# Designing a minibinder against the response regulator SaeR

The site on SaeR, a response regulator from Nitrososphaeria, posed a problem of mixed chemistry. Aliphatic side chains and a proline lay close to aspartates, asparagines and a histidine, so a binder had to cover nonpolar surface without burying polar groups unpartnered. All structures and outcomes here were computed rather than measured, with each outcome reflecting how a prediction model rated the variant's interface.

Target sequence: MLTESTVDNKHSIILVEDDIDVSNILAGHFNLAKFKVYKTASAIECLAKLKELNNRVDIILINGTIAADRGPMLIVNIRKLNLDVKIFALAENENSKTRVLDYGADEFAVKPISPTTVVEKISMLLMKKPVESQIK

Starting binder, 65 residues: EEEAIREQYRIWKSTLASVTRKARAGLLTEAQARWRFDLLDTRGILIIQAWNEYVARERRRLGLN

Backbone model:
Amino acid sequence: MLTESTVDNKHSIILVEDDIDVSNILAGHFNLAKFKVYKTASAIECLAKLKELNNRVDIILINGTIAADRGPMLIVNIRKLNLDVKIFALAENENSKTRVLDYGADEFAVKPISPTTVVEKISMLLMKKPVESQIK
Amino acid sequence: EEEAIREQYRIWKSTLASVTRKARAGLLTEAQARWRFDLLDTRGILIIQAWNEYVARERRRLGLN
């Protein structure tokens, strides 16, 4: 009945998070949701990981709360590569929302947000648009 | 599947210890500490739930209700 495919990851995600505790906890949430998780601590490391993976990544989660202001620049650099990878930005406030979305993020959320909600939003972003999204 | 859940528990414990150490040392703001503990709380609940579901499925498969 159960097959080896039940241990296969459905999707791949790069986490961009410089706090190792947050990175480990978020990775755990995605692992239980059957994601293959690649942890990176900087924009430069994220771009290097993309290259190592031949750009075959389903989504990038960027902690856009930025003492370093690195999140928006990372998005620009990813889109300059003509990559259509999904990008989820997680920020401390809404100040950068319009800019982040204009630069190419597919979704923007503000902390605090439950990690379960983050995983749900990412899962929905990676699925085909449900018919209910056509309520016009 | 069992091994993956056990590994997630080990990581969770290690992370809890690290966050606690940083909070006691004054290395986190109140907001930072609160959010990290919220993440840990939610993660812990989900790990326990995954473990309980795994055990329940194995009991049913083995007829050990």
């Amino acid at each position: 009945m159960l097959t080896e495919s039940t241990v296969d990851n459905k999707h791949s995600i790069i986490l961009v998070e410089d706090d190792i505790d947050v990175s480990n906890i978020l990775a755990g949430h995605f692992n239980l949701a059957k994601f293959k998780v690649y942890k990176t601590a900087s924009a430069i490391e994220c771009l290097a990981k993309l290259k190592e993976l031949n750009n075959r990544v389903d989504i990038i989660l960027i902690n856009g709360t930025i003492a370093a202001d690195r999140g928006p620049m990372l998005i620009v650099n990813i889109r300059k590569l003509n990559l259509d990878v999904k990008i989820f930005a997680l920020a401390e406030n809404e100040n950068s929302k319009t800019r982040v979305l204009d630069y190419g993020a597919d979704e923007f959320a503000v902390k605090p947000i439950s990690p379960t909600t983050v995983v749900e939003k990412i899962s929905m972003l990676l699925m085909k648009k449900p018919v209910e999204s056509q309520i016009k | 599947e069992e091994e993956a859940i056990r590994e997630q528990y080990r990581i969770w414990k290690s992370t809890l210890a690290s966050v606690t150490r940083k909070a006691r040392a004054g290395l986190l703001t109140e907001a930072q500490a609160r959010w990290r503990f919220d993440l840990l709380d939610t993660r812990g609940i989900l790990i326990i739930q995954a473990w309980n579901e795994y055990v329940a499925r194995e009991r049913r498969r083995l007829g050990l209700n």

The starting design met the site with two helices. Helix 1 gathered T15, S18, V19 and K22 around target D21, while helix 2 presented W35, R36, L39, L40, T42, R43 and L46 to a surface that included target V22, I25, H29, L32 and P115. Each step made one change to the reference, meaning the best design up to that point.

## The flanks, at target D21 and H29

In step 1, T42R on helix 2 was predicted to be tolerated, and the reference stayed as it was. The threonine had rested against target H29 and P115. The arginine variant could not be placed reliably, so its contacts offered no explanation.

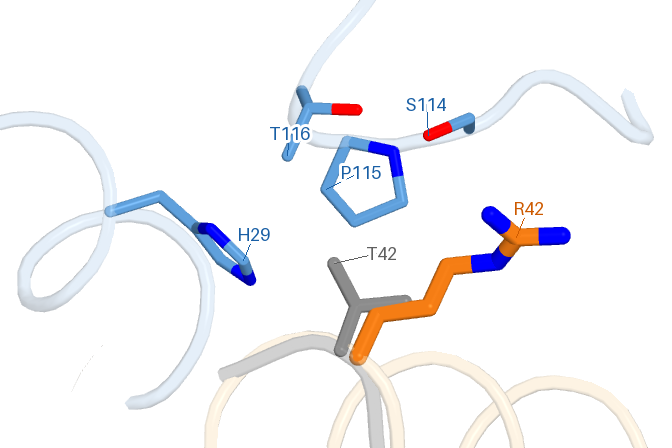
T42R beside target H29, S114, P115 and T116, with the old side chain in gray, the new one in orange and target residues in blue. The close-ups each come from a single predicted structure, whose polar contacts are dashed; the text counts only contacts that most of the models share.

Step 2, V19R on helix 1, was predicted to diminish binding and was dropped. The valine had touched target D21. An arginine might have been expected to pair with that carboxylate, but the variant's position was too uncertain to show any such pairing.

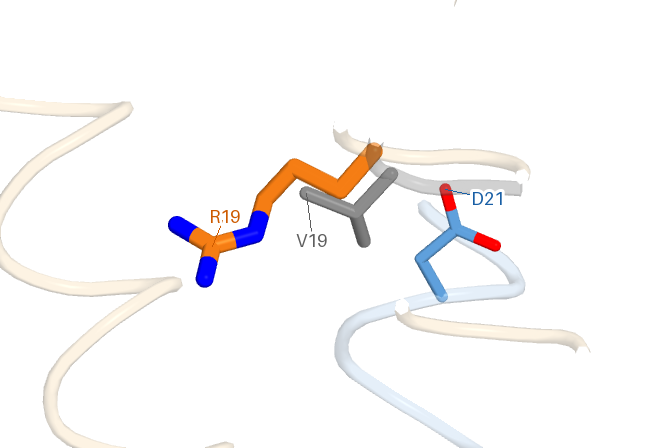
V19R and target D21.

With L46D in step 3, predicted binding was about the same, and the leucine stayed. This helix 2 residue had leaned on target L32. The aspartate preserved that contact and added a hydrogen bond to target H29, which brought no evident benefit.

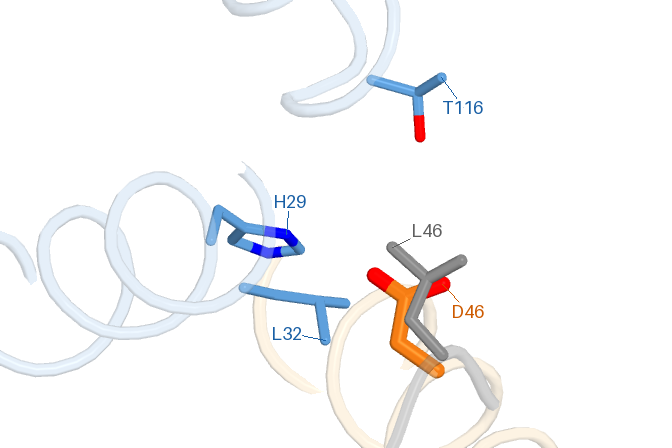
L46D with target H29, L32 and T116.

T15F, in step 4, was predicted to be damaging and was discarded. The threonine on helix 1 had fitted against target D21 and I25. A phenyl ring may have been too large for that space, although there was no dependable binding geometry to confirm it.

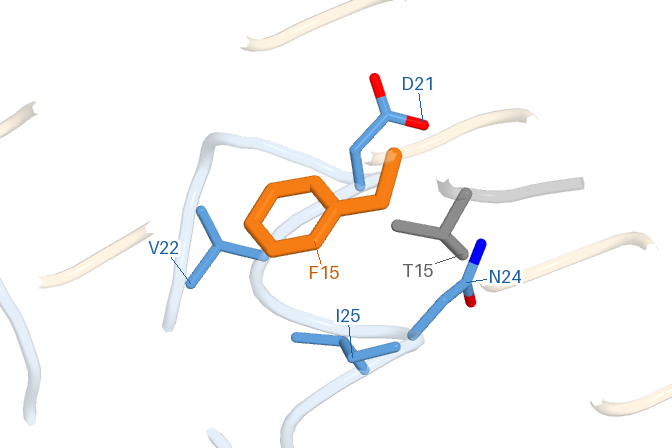
T15F among target D21, V22, N24 and I25.

Step 5, L46A, was predicted to be tolerated but was not adopted. Where the leucine had lain against target L32, the alanine only grazed it. Together with the aspartate result, this suggested that the contact contributed little.

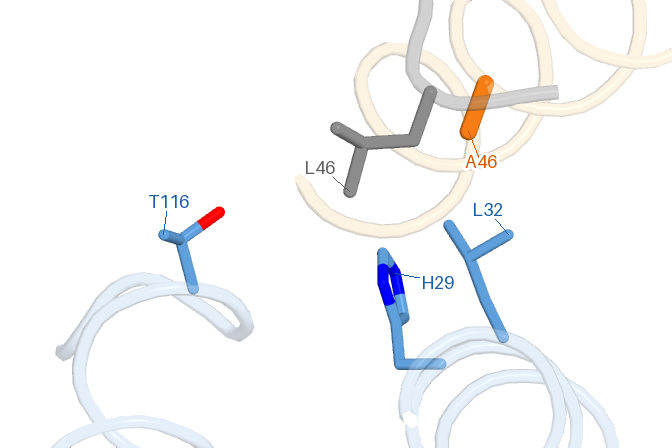
L46A near target H29, L32 and T116.

## The centre, around target I25

Predicted binding was weaker with L40F in step 6, so the leucine remained. It had packed against target I25 from helix 2, and the phenylalanine variant had no trustworthy placement. Both side chains are hydrophobic, which suggested that size or shape also mattered here.

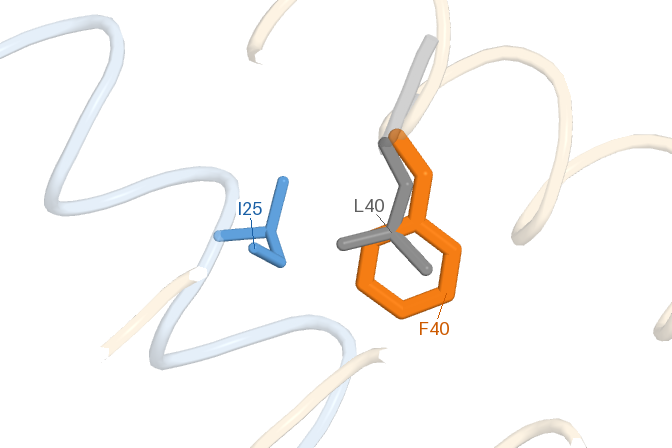
L40F and target I25.

In step 7, R43L on helix 2 was predicted to boost binding greatly, and it became the reference. The arginine had lain across target G28 and H29, donating a hydrogen bond to the G28 backbone. The leucine gave up that bond, covered the same residues and also reached target I25. Elsewhere, binder I11 met target N24, and the backbone of binder L39 formed a hydrogen bond with target H29. A glycine such as target G28 leaves a shallow patch on a helix, and a nonpolar side chain probably covered it at less cost than a charged one that had to shed water.

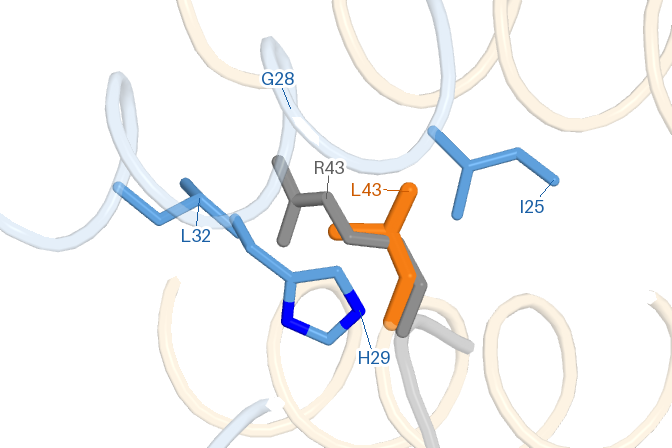
R43L against target I25, G28, H29 and L32.

Step 8, L39G, was predicted to be advantageous, making R43L+L39G the reference. The leucine on helix 2 had contacted target I25, L26 and P115, whereas the glycine kept only the backbone hydrogen bond to target H29. Binder W35, a turn away, left target K111 and P112 and took up I25 and L26. Binder Q8 also reached target N31, while binder R36 lost target V22. Glycine usually costs a helix some stability, but removing this side chain plausibly let the tryptophan settle onto nonpolar surface that the leucine had occupied.

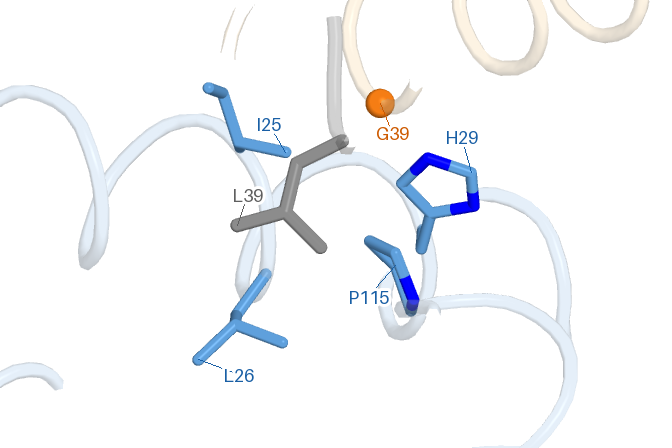
L39G with target I25, L26, H29 and P115.

T15Q, in step 9, was predicted to diminish binding and was not kept. The glutamine exchanged the threonine's contacts with target D21 and I25 for packing on target N24 and a hydrogen bond to its backbone. Binder K22 and L43 gained packing, but Q8 and I11 on helix 1 lost touch with target N31 and N24, respectively. As with phenylalanine, a larger side chain seemed to fit less well than the compact threonine.

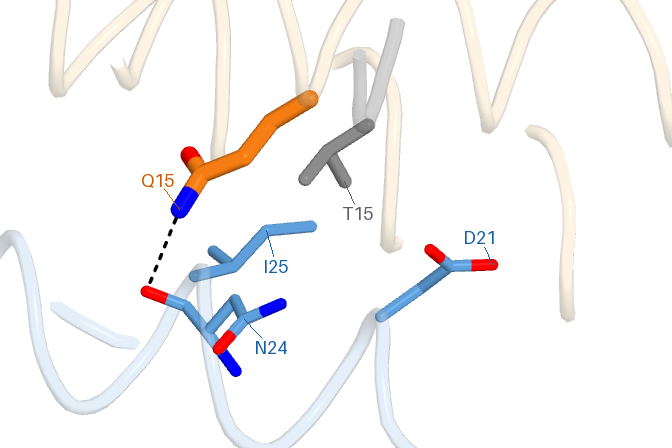
T15Q beside target D21, N24 and I25.

Predicted binding was far weaker with W35L in step 10, and the tryptophan was retained. In the reference it spanned target V22, I25, L26 and P115 and formed a hydrogen bond with the backbone of target I113. The leucine variant could not be positioned with confidence. Leucine has neither the breadth of an indole ring nor its NH donor, and either loss could have mattered.

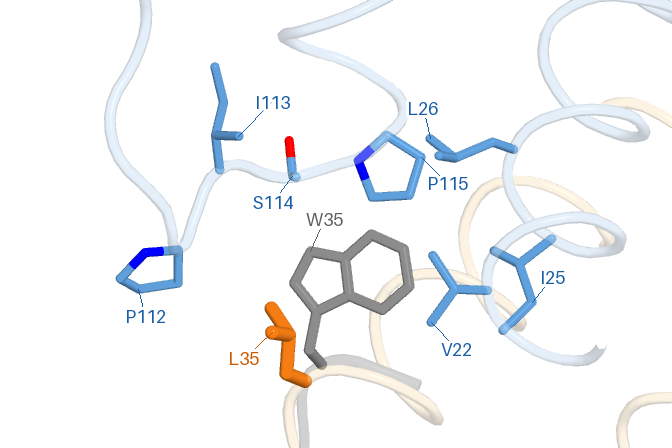
W35L laid onto the earlier design's pose, with target V22, I25, L26, I113 and P115 among the residues drawn.

Step 11, L43F, was predicted to be tolerated, leaving the reference unchanged. The leucine by then touched target G28 and H29. The ring extended this to target I25 and L32, and hydrogen bonds appeared to target H29 and N31, while binder I47 lost target L32. The position evidently had room for a ring, but the added contacts gave no predicted advantage.

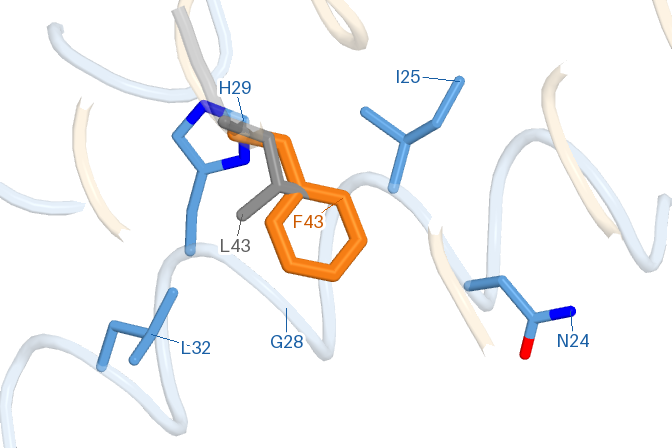
L43F among target N24, I25, G28, H29 and L32.

## The polar rim

In step 12, Q8L on helix 1 left predicted binding essentially unchanged and was not carried forward. The glutamine had touched target N31. The leucine touched both N31 and L32 of the target, while binder I47 lost L32, so one nonpolar contact may simply have replaced another.

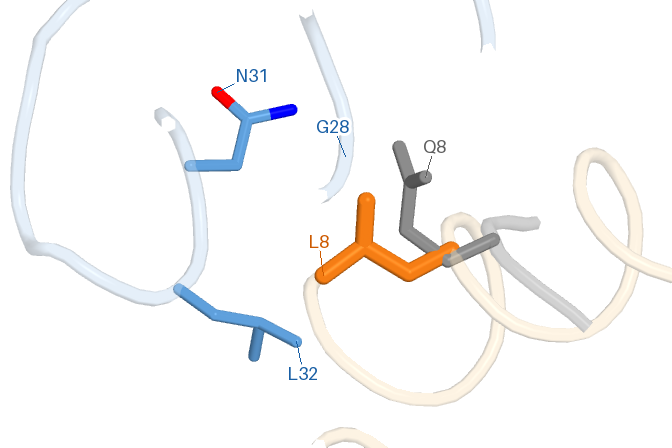
Q8L near target G28, N31 and L32.

S18D, in step 13, was predicted to be tolerated, though the serine stayed. Its hydrogen bond from helix 1 to target D21 gave way to a close approach between two carboxylates. Such a pairing would normally be unfavorable, and the contacts did not explain why it cost so little.

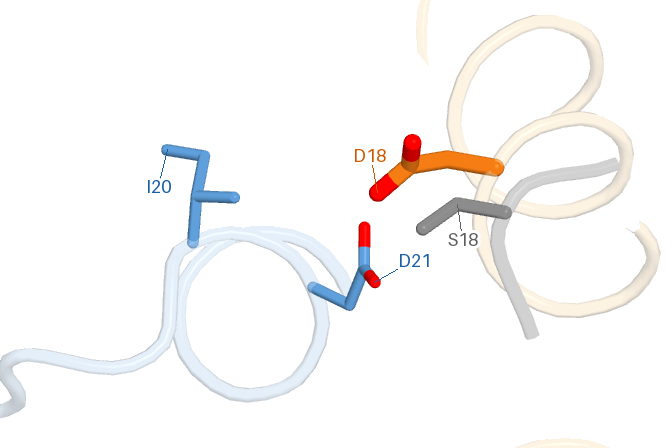
S18D with target I20 and D21.

Step 14, R36A on helix 2, was also predicted to be tolerated without displacing the reference. The arginine had formed a salt bridge with target D19 and rested on target I25, which the alanine only brushed. Binder K22 picked up a salt bridge to target D19, and this may have compensated.

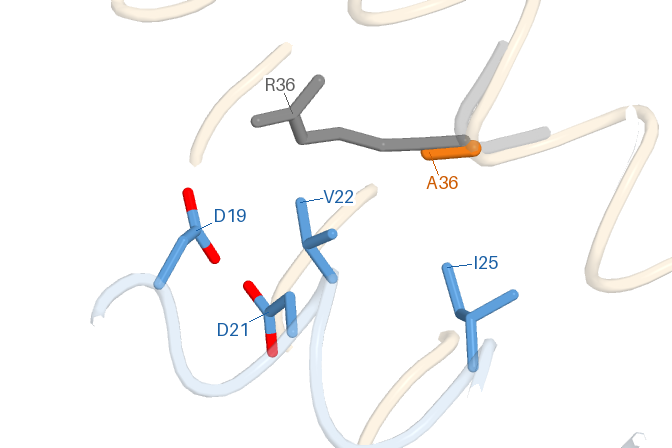
R36A beside target D19, D21, V22 and I25.

## Along the face of helix 2

In step 15, W35K was predicted to be severely damaging and was rejected. The lysine held no consistent contact with the target, forfeiting both the tryptophan's nonpolar packing and its hydrogen bond to target I113. New contacts from binder R36 and L46 did not make up the difference. Read alongside W35L, this suggested that the patch called for a broad ring, which neither a smaller hydrophobe nor a flexible charged chain could replace.

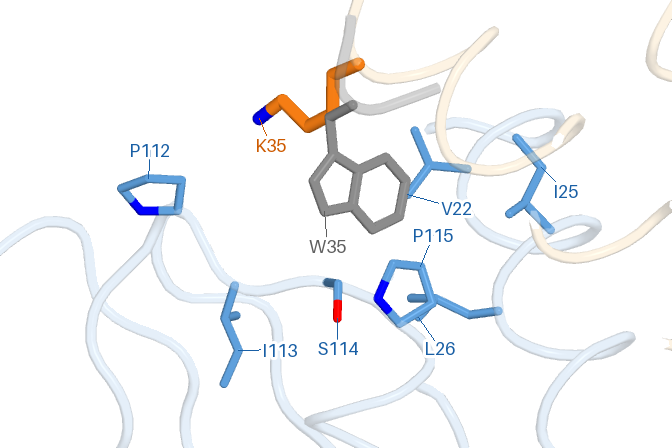
W35K with target V22, I25, L26 and the stretch from P112 to P115.

Predicted binding held level with L43M in step 16, and the leucine was kept. The methionine covered the same target residues, G28 and H29, while binder T42 and L46 gained contacts nearby. Since leucine, phenylalanine and methionine fared alike, nonpolar character seemed to matter more here than exact shape.

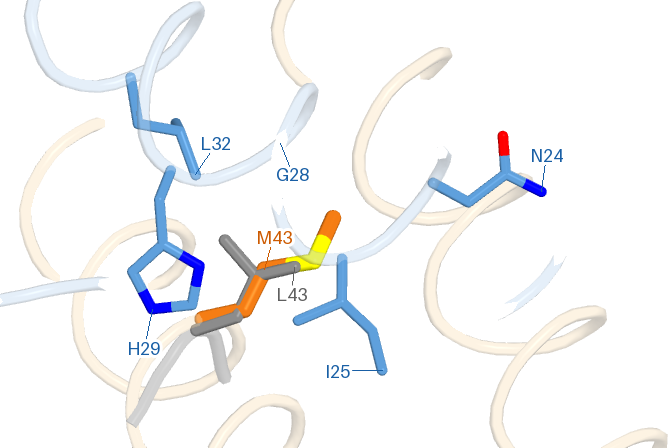
L43M among target N24, I25, G28, H29 and L32.

Step 17, L40K, was predicted to diminish binding sharply and was discarded. The leucine had covered target I25, and no reliable arrangement emerged for the lysine variant. A charge beside that isoleucine was probably costly. With the phenylalanine result, this pointed to a preference for a moderately sized aliphatic side chain.

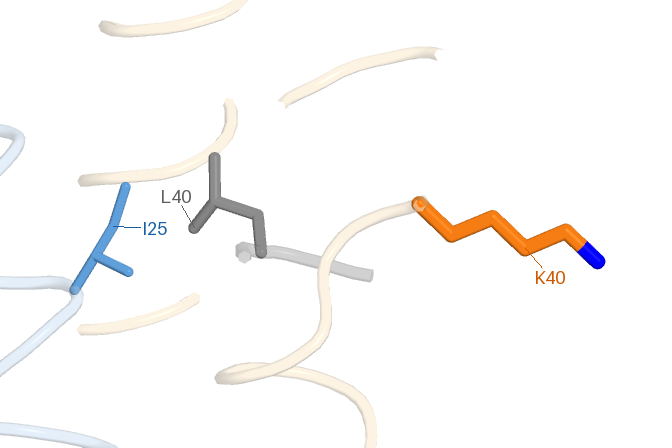
L40K laid onto the earlier design's pose, next to target I25.

With G39R in step 18, predicted binding was much weaker, so the glycine stayed. The arginine reached target P115, but the backbone hydrogen bond to target H29 disappeared. Binder W35 also lost target L26, and binder I47 lost target L32. Both leucine and arginine thus fared worse than glycine, and both coincided with the tryptophan missing target L26. Bulk here probably obstructed close seating, with arginine's charge perhaps adding to the penalty.

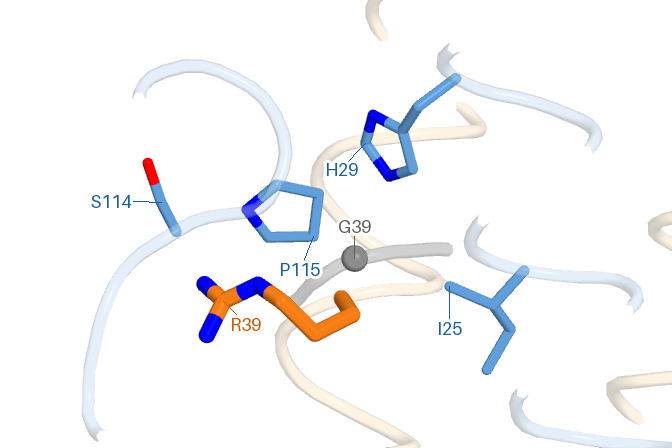
G39R with target I25, H29, S114 and P115.

L46F, in step 19, was predicted to be tolerated and left the reference in place. The leucine had only skimmed target H29 and L32, whereas the ring rested on H29. Binder E1 gained a salt bridge to target K34 and binder L43 reached target L32, with no net predicted benefit. Acidic, small and aromatic replacements had all made little difference at this position.

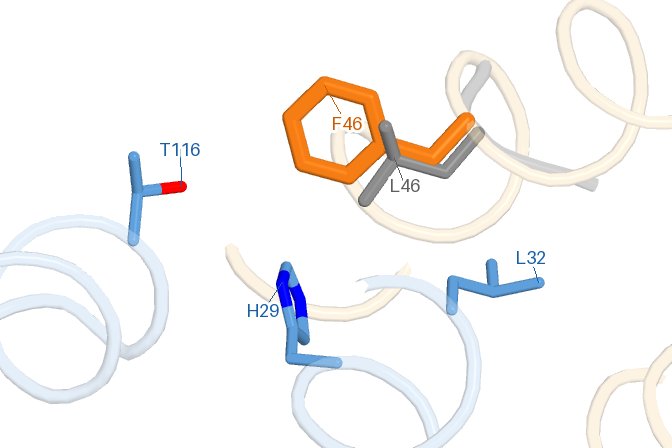
L46F near target H29, L32 and T116.

## The interface as a whole

The best design was R43L+L39G, whose predicted binding was far stronger than that of the start and whose interface was modelled with confidence.

Final binder: EEEAIREQYRIWKSTLASVTRKARAGLLTEAQARWRFDGLDTLGILIIQAWNEYVARERRRLGLN

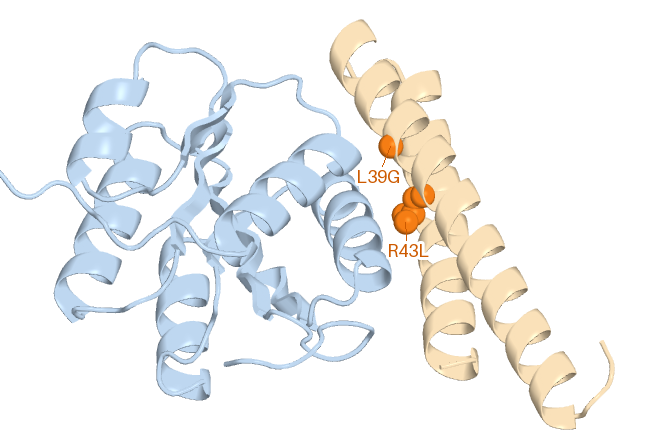
The whole final complex, with the target in pale blue, the binder in pale orange and the side chains that differ from the start as orange spheres.

The predictions favored a closely seated, nonpolar face on binder helix 2. They called for tryptophan at 35 to cover target V22, I25, L26 and P115 and bond to the I113 backbone, and for glycine at 39, apparently to give it room. Other small residues at 39 went untested. Binder position 40 did best with leucine against target I25, and position 43 with leucine, methionine or phenylalanine over target G28 and H29. On helix 1, the compact T15 and V19 were preferred to the larger replacements tried.

The choices to avoid were long, positively charged side chains at binder positions 19, 35, 39, 40 and 43, a smaller hydrophobe at 35, bulk at 15 or 39, and phenylalanine at 40. Binder positions 8, 18, 36, 42 and 46 accepted the changes tried without improving. Overall, the predictions favored a good nonpolar fit at the centre of this site over extra hydrogen bonds or salt bridges at its edges.